Biochemist: The target is a DUF4158 domain-containing protein from Streptomyces.

Target sequence: MRQEWEPEDLIEVWTLLEDDMKRLRNKSGANRLGFALLLKFFEVEARFPESAGEIPEPVVSYVAQQVKVPAEEWASYDWAGRAITRHRSETRAAYKFRESSRSCPCACWCPAPRCLPRVPLPEVR

Starting minibinder: GMSEEQKRVADEFLKLVHEVADDGNRVFPREMGERKVIAVELARNVDLWIHLSKADLRRMARDAGALEAEKREVRRRILEAQRRAAQ

A model of the two together, with the target as the first chain:
Amino acid sequence: MRQEWEPEDLIEVWTLLEDDMKRLRNKSGANRLGFALLLKFFEVEARFPESAGEIPEPVVSYVAQQVKVPAEEWASYDWAGRAITRHRSETRAAYKFRESSRSCPCACWCPAPRCLPRVPLPEVR
Amino acid sequence: GMSEEQKRVADEFLKLVHEVADDGNRVFPREMGERKVIAVELARNVDLWIHLSKADLRRMARDAGALEAEKREVRRRILEAQRRAAQ
Repeated sequence: MRQEWEPEDLIEVWTLLEDDMKRLRNKSGANRLGFALLLKFFEVEARFPESAGEIPEPVVSYVAQQVKVPAEEWASYDWAGRAITRHRSETRAAYKFRESSRSCPCACWCPAPRCLPRVPLPEVR
Repeated sequence: GMSEEQKRVADEFLKLVHEVADDGNRVFPREMGERKVIAVELARNVDLWIHLSKADLRRMARDAGALEAEKREVRRRILEAQRRAAQ
């Protein structure tokens, strides 16, 4: 995980959108902040963080402000509990990760209900 | 966009993961951005993440030695993660 973030990159990458906020409706305190951080980290890294320390304090603070939870609640997030297990499952579902089967593994590269069509690559910026 | 050759290479890794995975391991493949990602859930909250970038897939599609070397590394990582999860 990238450890240093310029302010404009922080805003560009770690801003929660309306759909993200909707997924937080029934979460509070450390679970609200923790799920928001897992959800956005997954968007950036395409994996879950291995520990709370992997996420830099400026990122935690910026997300905490957006979800209206004190950043200190991050230390209270339970990395061994049932909530993080549920949060990981919810995050995989949000990004359309679906379980693959040995009998038909290749079909699972595509998002449900079907593969997105190819789009031309953007021109060089 | 990925070429058909790059897609076939990614499929080889997904098949490899299923060959090495235990019945209790859950496998979650997905394309995110320019990466193919395979998440292997080995136990509760114990995951292994395999990232195959577009550049890596292109290189391995053109170089059988690079492909076989990466397959050996992925196999090693899964077996090691299974051992750690069993402790």

Structural biologist: Every structure and binding effect we discuss is a computed prediction, not a measurement.

Biochemist: In the binder's first helix, L14 rests against target W109. What does L14T do?

Structural biologist: It is predicted to bind more weakly than the starting design. The variant cannot be placed reliably on the target, so its contacts are unknown. Threonine is shorter and more polar, and may cover the tryptophan less well.

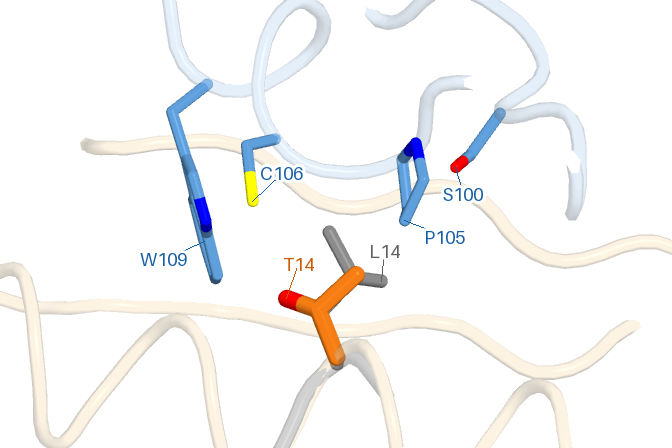
L14T overlaid on the starting complex, with the old side chain gray, the new one orange, and target S100, P105, C106 and W109 blue. Only one of the repeated predictions is pictured each time, with dashes for its possible hydrogen bonds; the text goes by what most predictions agree on, which may be fewer bonds.

Biochemist: Binder A10, a turn away, also touches target W109. How does A10L fare?

Structural biologist: That is a predicted loss, with no dependable structure. Alanine may fit a space beside the ring that is too small for leucine.

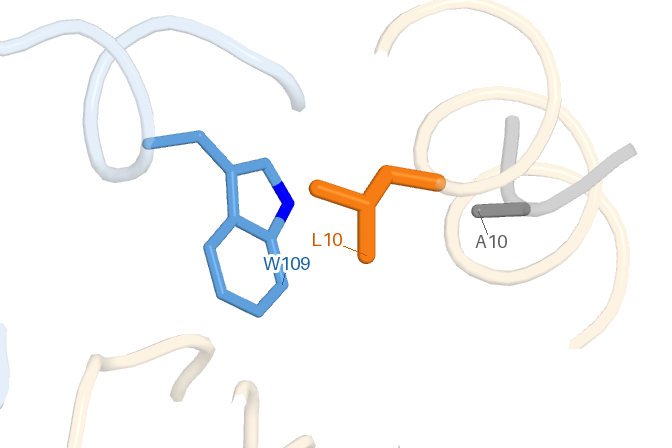
A10L beside target W109.

Biochemist: On the binder's first strand, M32 nestles among target F42, A46, Y95 and F97. What about M32R?

Structural biologist: It is predicted to bind worse, and its position is uncertain. A charge in this largely aromatic patch is plausibly costly, at least with the rest of the starting interface around it.

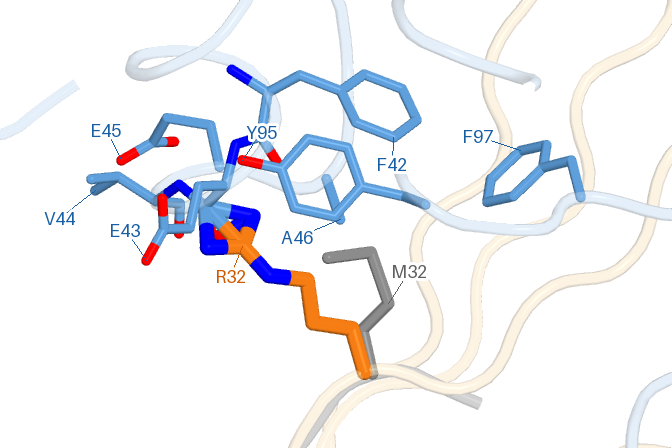
M32R with target F42, E43, A46, Y95 and F97.

Biochemist: Suppose A10L comes with K36R and R44M. Binder A10 and second-strand K36 touch target W109, while loop residue R44 hydrogen-bonds to target T85 and the G81 backbone.

Structural biologist: Predicted binding is weaker, and no clear arrangement emerges. A10L is unfavorable alone and could account for this, so the other two substitutions cannot be judged.

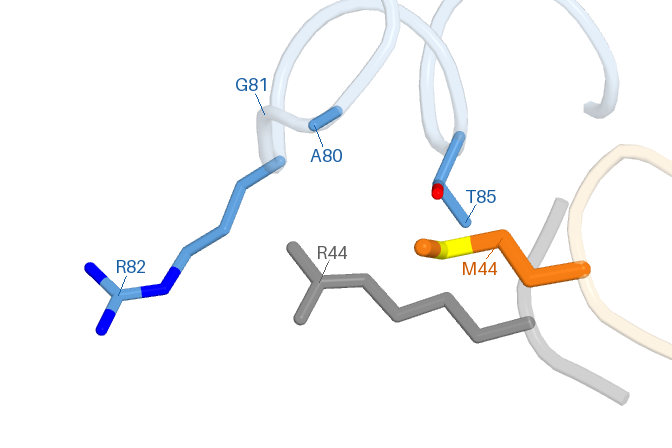
R44M near target A80, G81, R82 and T85.

Biochemist: W49, on the binder's third strand, lies against target F42, A46, R47 and F48. What happens with W49L?

Structural biologist: The variant is predicted to bind more weakly. Its contacts are unresolved, but leucine, though hydrophobic, probably covers less of that surface than the broad indole ring.

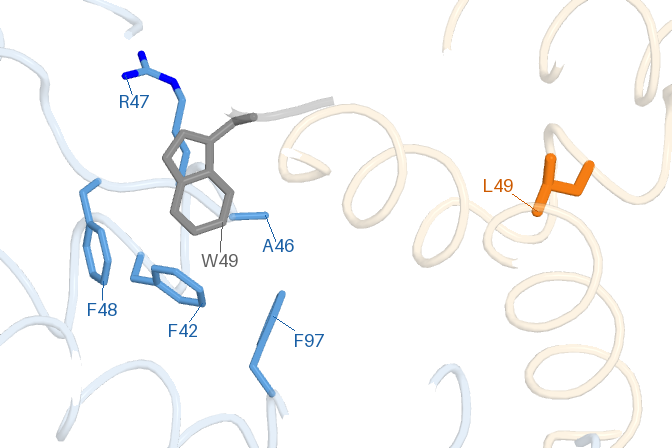
W49L overlaid on the starting complex, with target F42, A46, R47 and F48.

Biochemist: And R35S? This arginine on the binder's second strand hydrogen-bonds to the backbone of target V44 and E45.

Structural biologist: It gives a predicted loss, without a trustworthy model of the complex. Serine is presumably too short to reach those carbonyls.

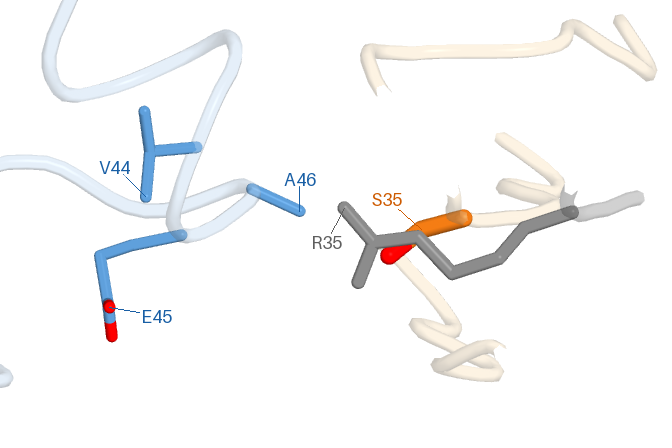
R35S with target V44, E45 and A46.

Biochemist: Take F28Q, R30L and R44H together. On the binder's first strand, F28 touches target R92 and F97 through E99, while R30 meets target K96, F97 and P111 and bonds to the Y95 backbone. Binder R44 bonds to target G81 and T85.

Structural biologist: The combination is predicted to bind worse and has no reliable placement. Losing the aromatic ring at binder position 28 might matter, but the three effects are inseparable.

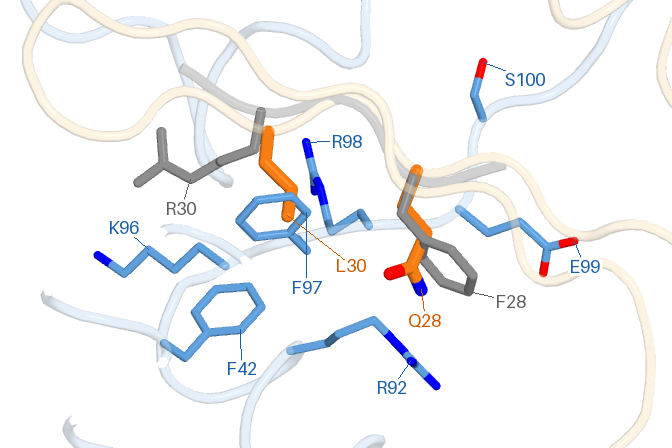
F28Q and R30L overlaid on the starting complex, with target R92, K96, F97, R98 and E99.

Biochemist: In the first helix, binder D11 hydrogen-bonds to target W109. What does D11M give?

Structural biologist: Weaker predicted binding. Methionine would probably give up that hydrogen bond, though the structure is too uncertain to confirm this as the cause.

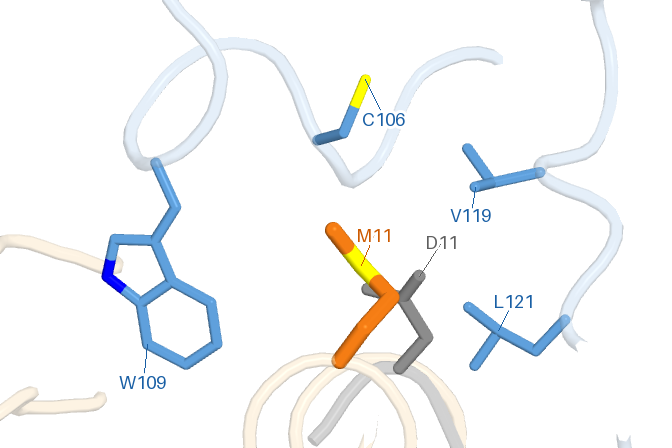
D11M with target C106, W109, V119 and L121.

Biochemist: Binder D23 sits in a loop and only grazes target R102. How about D23K?

Structural biologist: That variant is predicted to bind worse. There are no dependable contacts to inspect, but reversing the charge near an arginine could turn a loose attraction into repulsion.

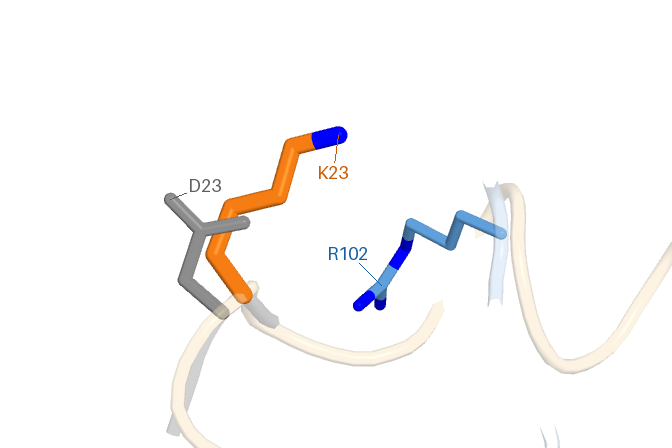
D23K beside target R102.

Biochemist: Back at binder W49, against target F42 and A46 through F48, what does W49N do?

Structural biologist: Like leucine, asparagine brings a predicted loss and leaves the complex poorly defined. The two results suggest that the starting design relies on the large ring here.

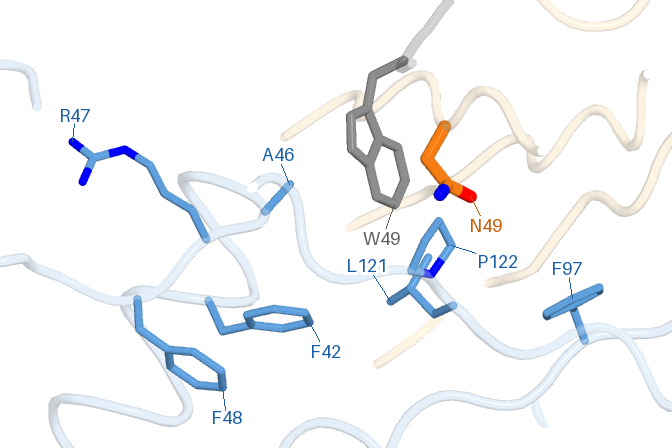
W49N with target F42, A46, R47, F48 and F97.

Biochemist: Consider D11I, L14Q and N45E. Binder D11 and L14 contact target W109, and binder loop residue N45 hydrogen-bonds to target T85 and R88.

Structural biologist: This variant is predicted to bind more weakly, with no settled geometry. Disturbing two partners of target W109 is a possible cause, and the share due to N45E is unknown.

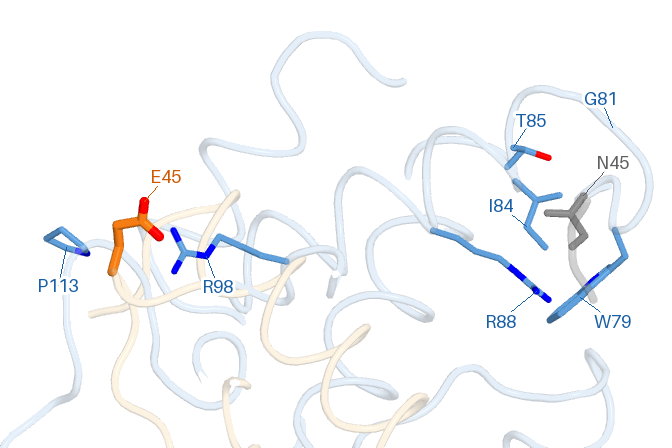
N45E overlaid on the starting complex, with target W79, G81, I84, T85 and R88.

Biochemist: What of L14R, A21I and D23P? Binder L14 touches target W109. In the binder's loop, the A21 backbone bonds to target R102, with D23 close by.

Structural biologist: Together they give a predicted loss, and their contacts cannot be assigned. Arginine puts a charge at a hydrophobic contact, while isoleucine or proline might reshape the loop. Any of these could contribute.

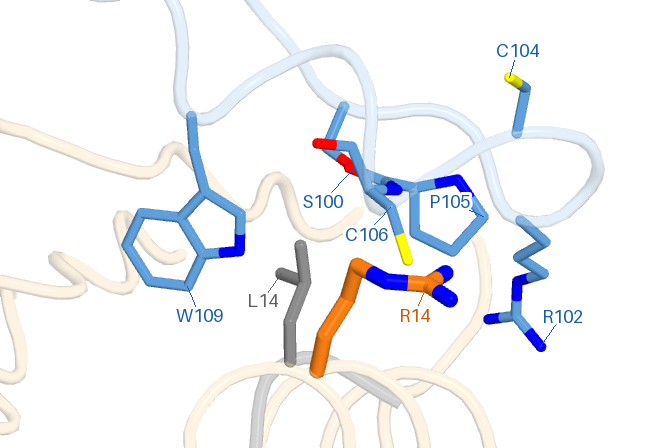
L14R overlaid on the starting complex, with target S100, R102, P105, C106 and W109.

Biochemist: The starting design is still the current lead. Its R30 bonds to the backbone of target Y95 and lies along K96, F97 and P111. What does R30G do?

Structural biologist: It is predicted to bind more tightly and becomes the current lead. Glycine only brushes target F97 and W109. Binder M32 gains contact with target E43, but binder F28, R35 and N45 each give something up, so the contacts do not readily explain the gain. Perhaps removing a bulky, charged side chain lets the strand settle more comfortably.

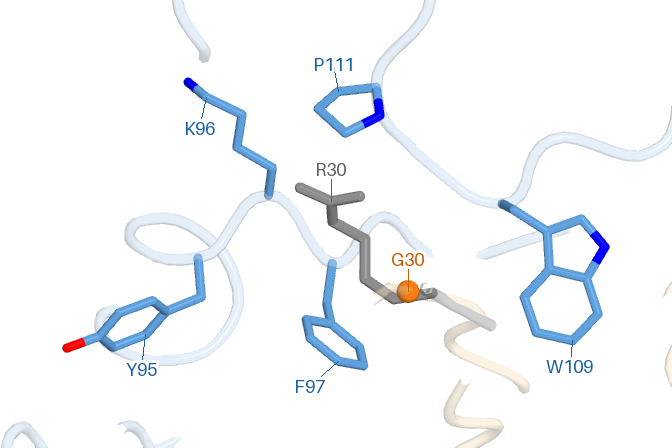
R30G with target Y95, K96, F97, W109 and P111.

Biochemist: With R30G carried forward, what about V37L? This valine on the binder's second strand touches target F97.

Structural biologist: The predicted loss is large, and the binder has no convincing placement. Leucine adds just one carbon and branches differently, which suggests a snug site where shape matters.

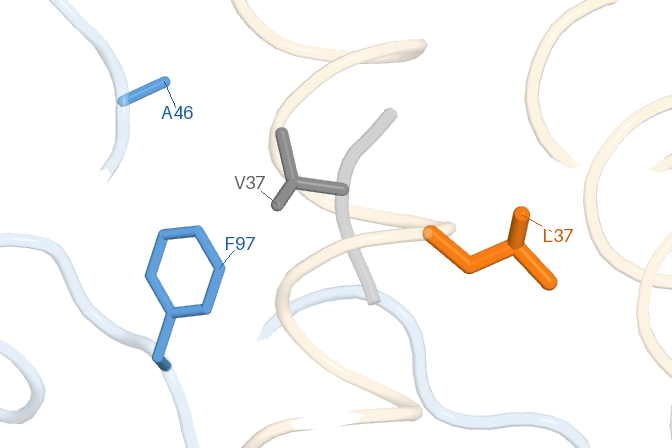
V37L overlaid on the current lead's complex, with target A46 and F97.

Biochemist: Now F28D, P29F and G30Y, all on the first strand. Binder F28 contacts target R92, F97 and E99, binder P29 contacts target S100 and W109, and the glycine makes little contact.

Structural biologist: The variant is predicted to bind worse than the current lead. Binder D28 forms a salt bridge with target R92, F29 makes a backbone hydrogen bond with target R98, and Y30 reaches target F42, A46 and F97. However, binder M32 and V37 lose touch with target F97, and binder R26 loses its salt bridge to target E99. Those losses may outweigh the additions, though no single substitution can be blamed.

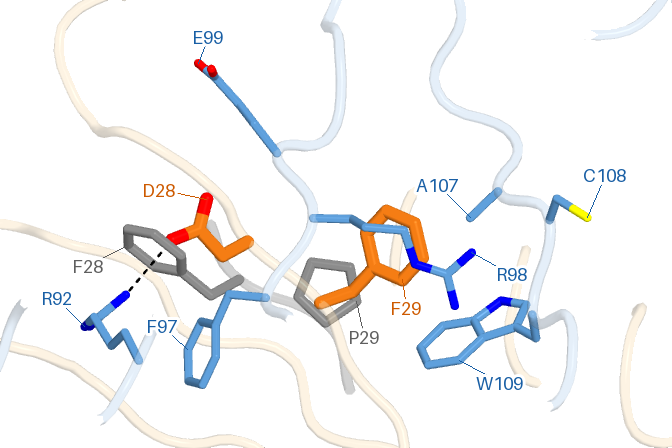
F28D and P29F with target R92, F97, R98, E99, A107 and W109.

Biochemist: How do D11N, K36F and R44P fare together? Binder D11 bonds to target W109 and binder K36 leans on it. In the current lead, R44 only skims target A80, G81, R82 and T85.

Structural biologist: They are predicted to make binding much tighter, and all three join R30G in the current lead. Binder F36 lies against target W109, N11 is only marginally in contact, and P44 has no lasting partner. Target W109 gains binder M2 and K7 as neighbors and loses L14, P29 and I38, while binder L14 meets target S100. An aromatic partner may suit the tryptophan, and proline may stiffen the loop while removing a positive charge near target R82. None of the three is isolated, so the credit belongs to the set.

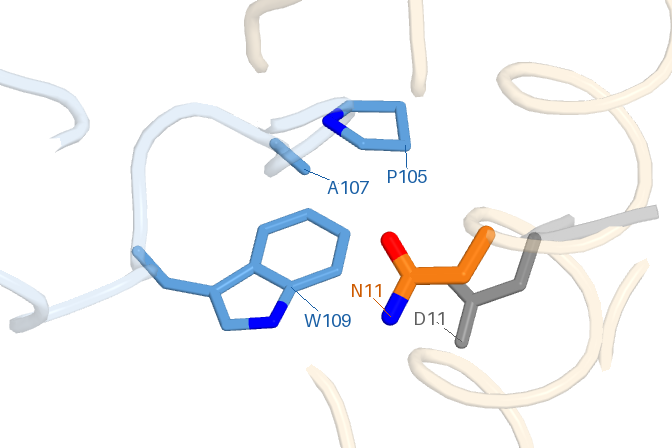
D11N with target P105, A107 and W109.

Biochemist: Binder P29 now touches target S100 and A107. What does P29Y do?

Structural biologist: It brings a predicted gain and is kept in the current lead. Tyrosine retains those contacts, extends along target R98 and E99, and forms a backbone-to-backbone hydrogen bond with R98. Proline lacks an amide hydrogen, so replacing it probably improves strand pairing. Phenylalanine makes the same bond in the earlier triple variant, where its companions may mask a benefit.

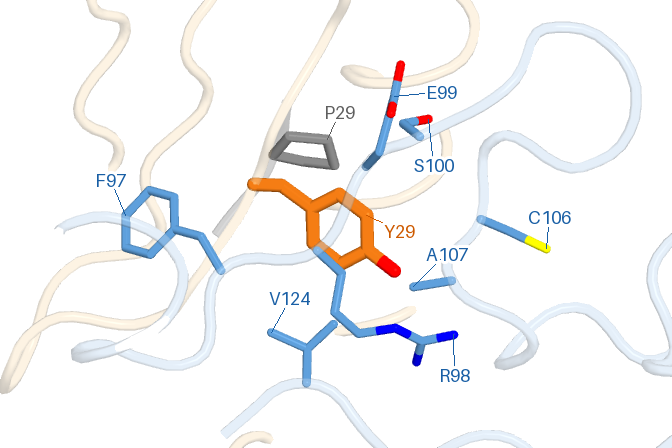
P29Y with target F97, R98, E99, S100 and A107.

Biochemist: In the first helix, binder H18 hydrogen-bonds to target S100, touches S100 through R102 and P105, and has a backbone hydrogen bond with R102. What about H18S?

Structural biologist: Predicted binding is about the same, so the current lead keeps histidine. Serine preserves the backbone bond with target R102 and the P105 contact, and binder N11 picks up target W109. The imidazole seems to contribute less than its contacts suggest.

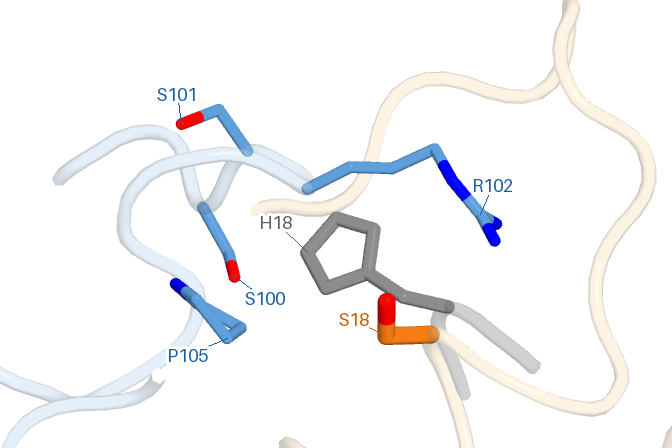
H18S with target S100, S101, R102 and P105.

Biochemist: And Y29F, M32R and W49N together? Binder Y29 pairs with target R98, M32 sits among target F42, E43, A46, Y95 and F97, and W49 covers target F42, R47 and F48.

Structural biologist: There is essentially no predicted change, and the current lead stands. Binder F29 keeps the backbone pairing, R32 bonds to the backbone of target E43 while touching A46 and Y95, and N49 touches only target R47. Salt bridges appear from binder E41 to target R88 and from binder D47 to target R92. M32R and W49N are each unfavorable in the starting design, so their cost appears to depend on context. The new polar contacts may compensate here.

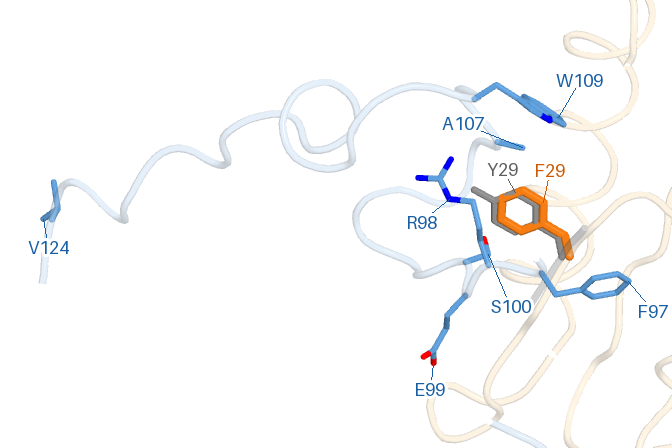
Y29F with target R98, E99, S100, A107 and W109.

Biochemist: Which design comes out best overall?

Structural biologist: The one carrying D11N, P29Y, R30G, K36F and R44P, which is predicted to bind far more tightly than the start.

Its sequence: GMSEEQKRVANEFLKLVHEVADDGNRVFYGEMGERFVIAVELAPNVDLWIHLSKADLRRMARDAGALEAEKREVRRRILEAQRRAAQ

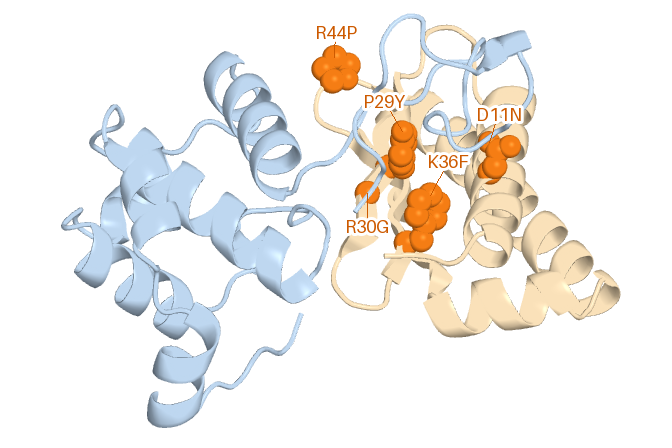
The final complex, with the target pale blue, the binder pale orange, and side chains that differ from the start as orange spheres.

Biochemist: What does this target want from a binder?

Structural biologist: The predictions favor a strand whose backbone pairs with target S100 and R98 through binder positions 27 and 29, with an aromatic residue at 29 and glycine at 30. They also favor nonpolar cover for target W109, with a small alanine at binder 10. Phenylalanine at binder 36 adds to that cover, though it is supported only as a set with N11 and P44.

For the target patch around F42 and F97, the preferred binder residues are a compact valine at 37, methionine at 32 and tryptophan at 49, although the latter two can be replaced together in one improved variant. Binder L14, F28 and R35 look worth keeping, while H18 tolerates serine. The best model also pairs opposite charges: binder D23, R26 and D47 with target R102, E99 and R88, respectively.

The predictions argue most strongly against leucine at binder 37. They also disfavor leucine at 10, polar residues at 14, lysine at 23, and strand changes that add contacts while pulling binder M32 and V37 away from target F97.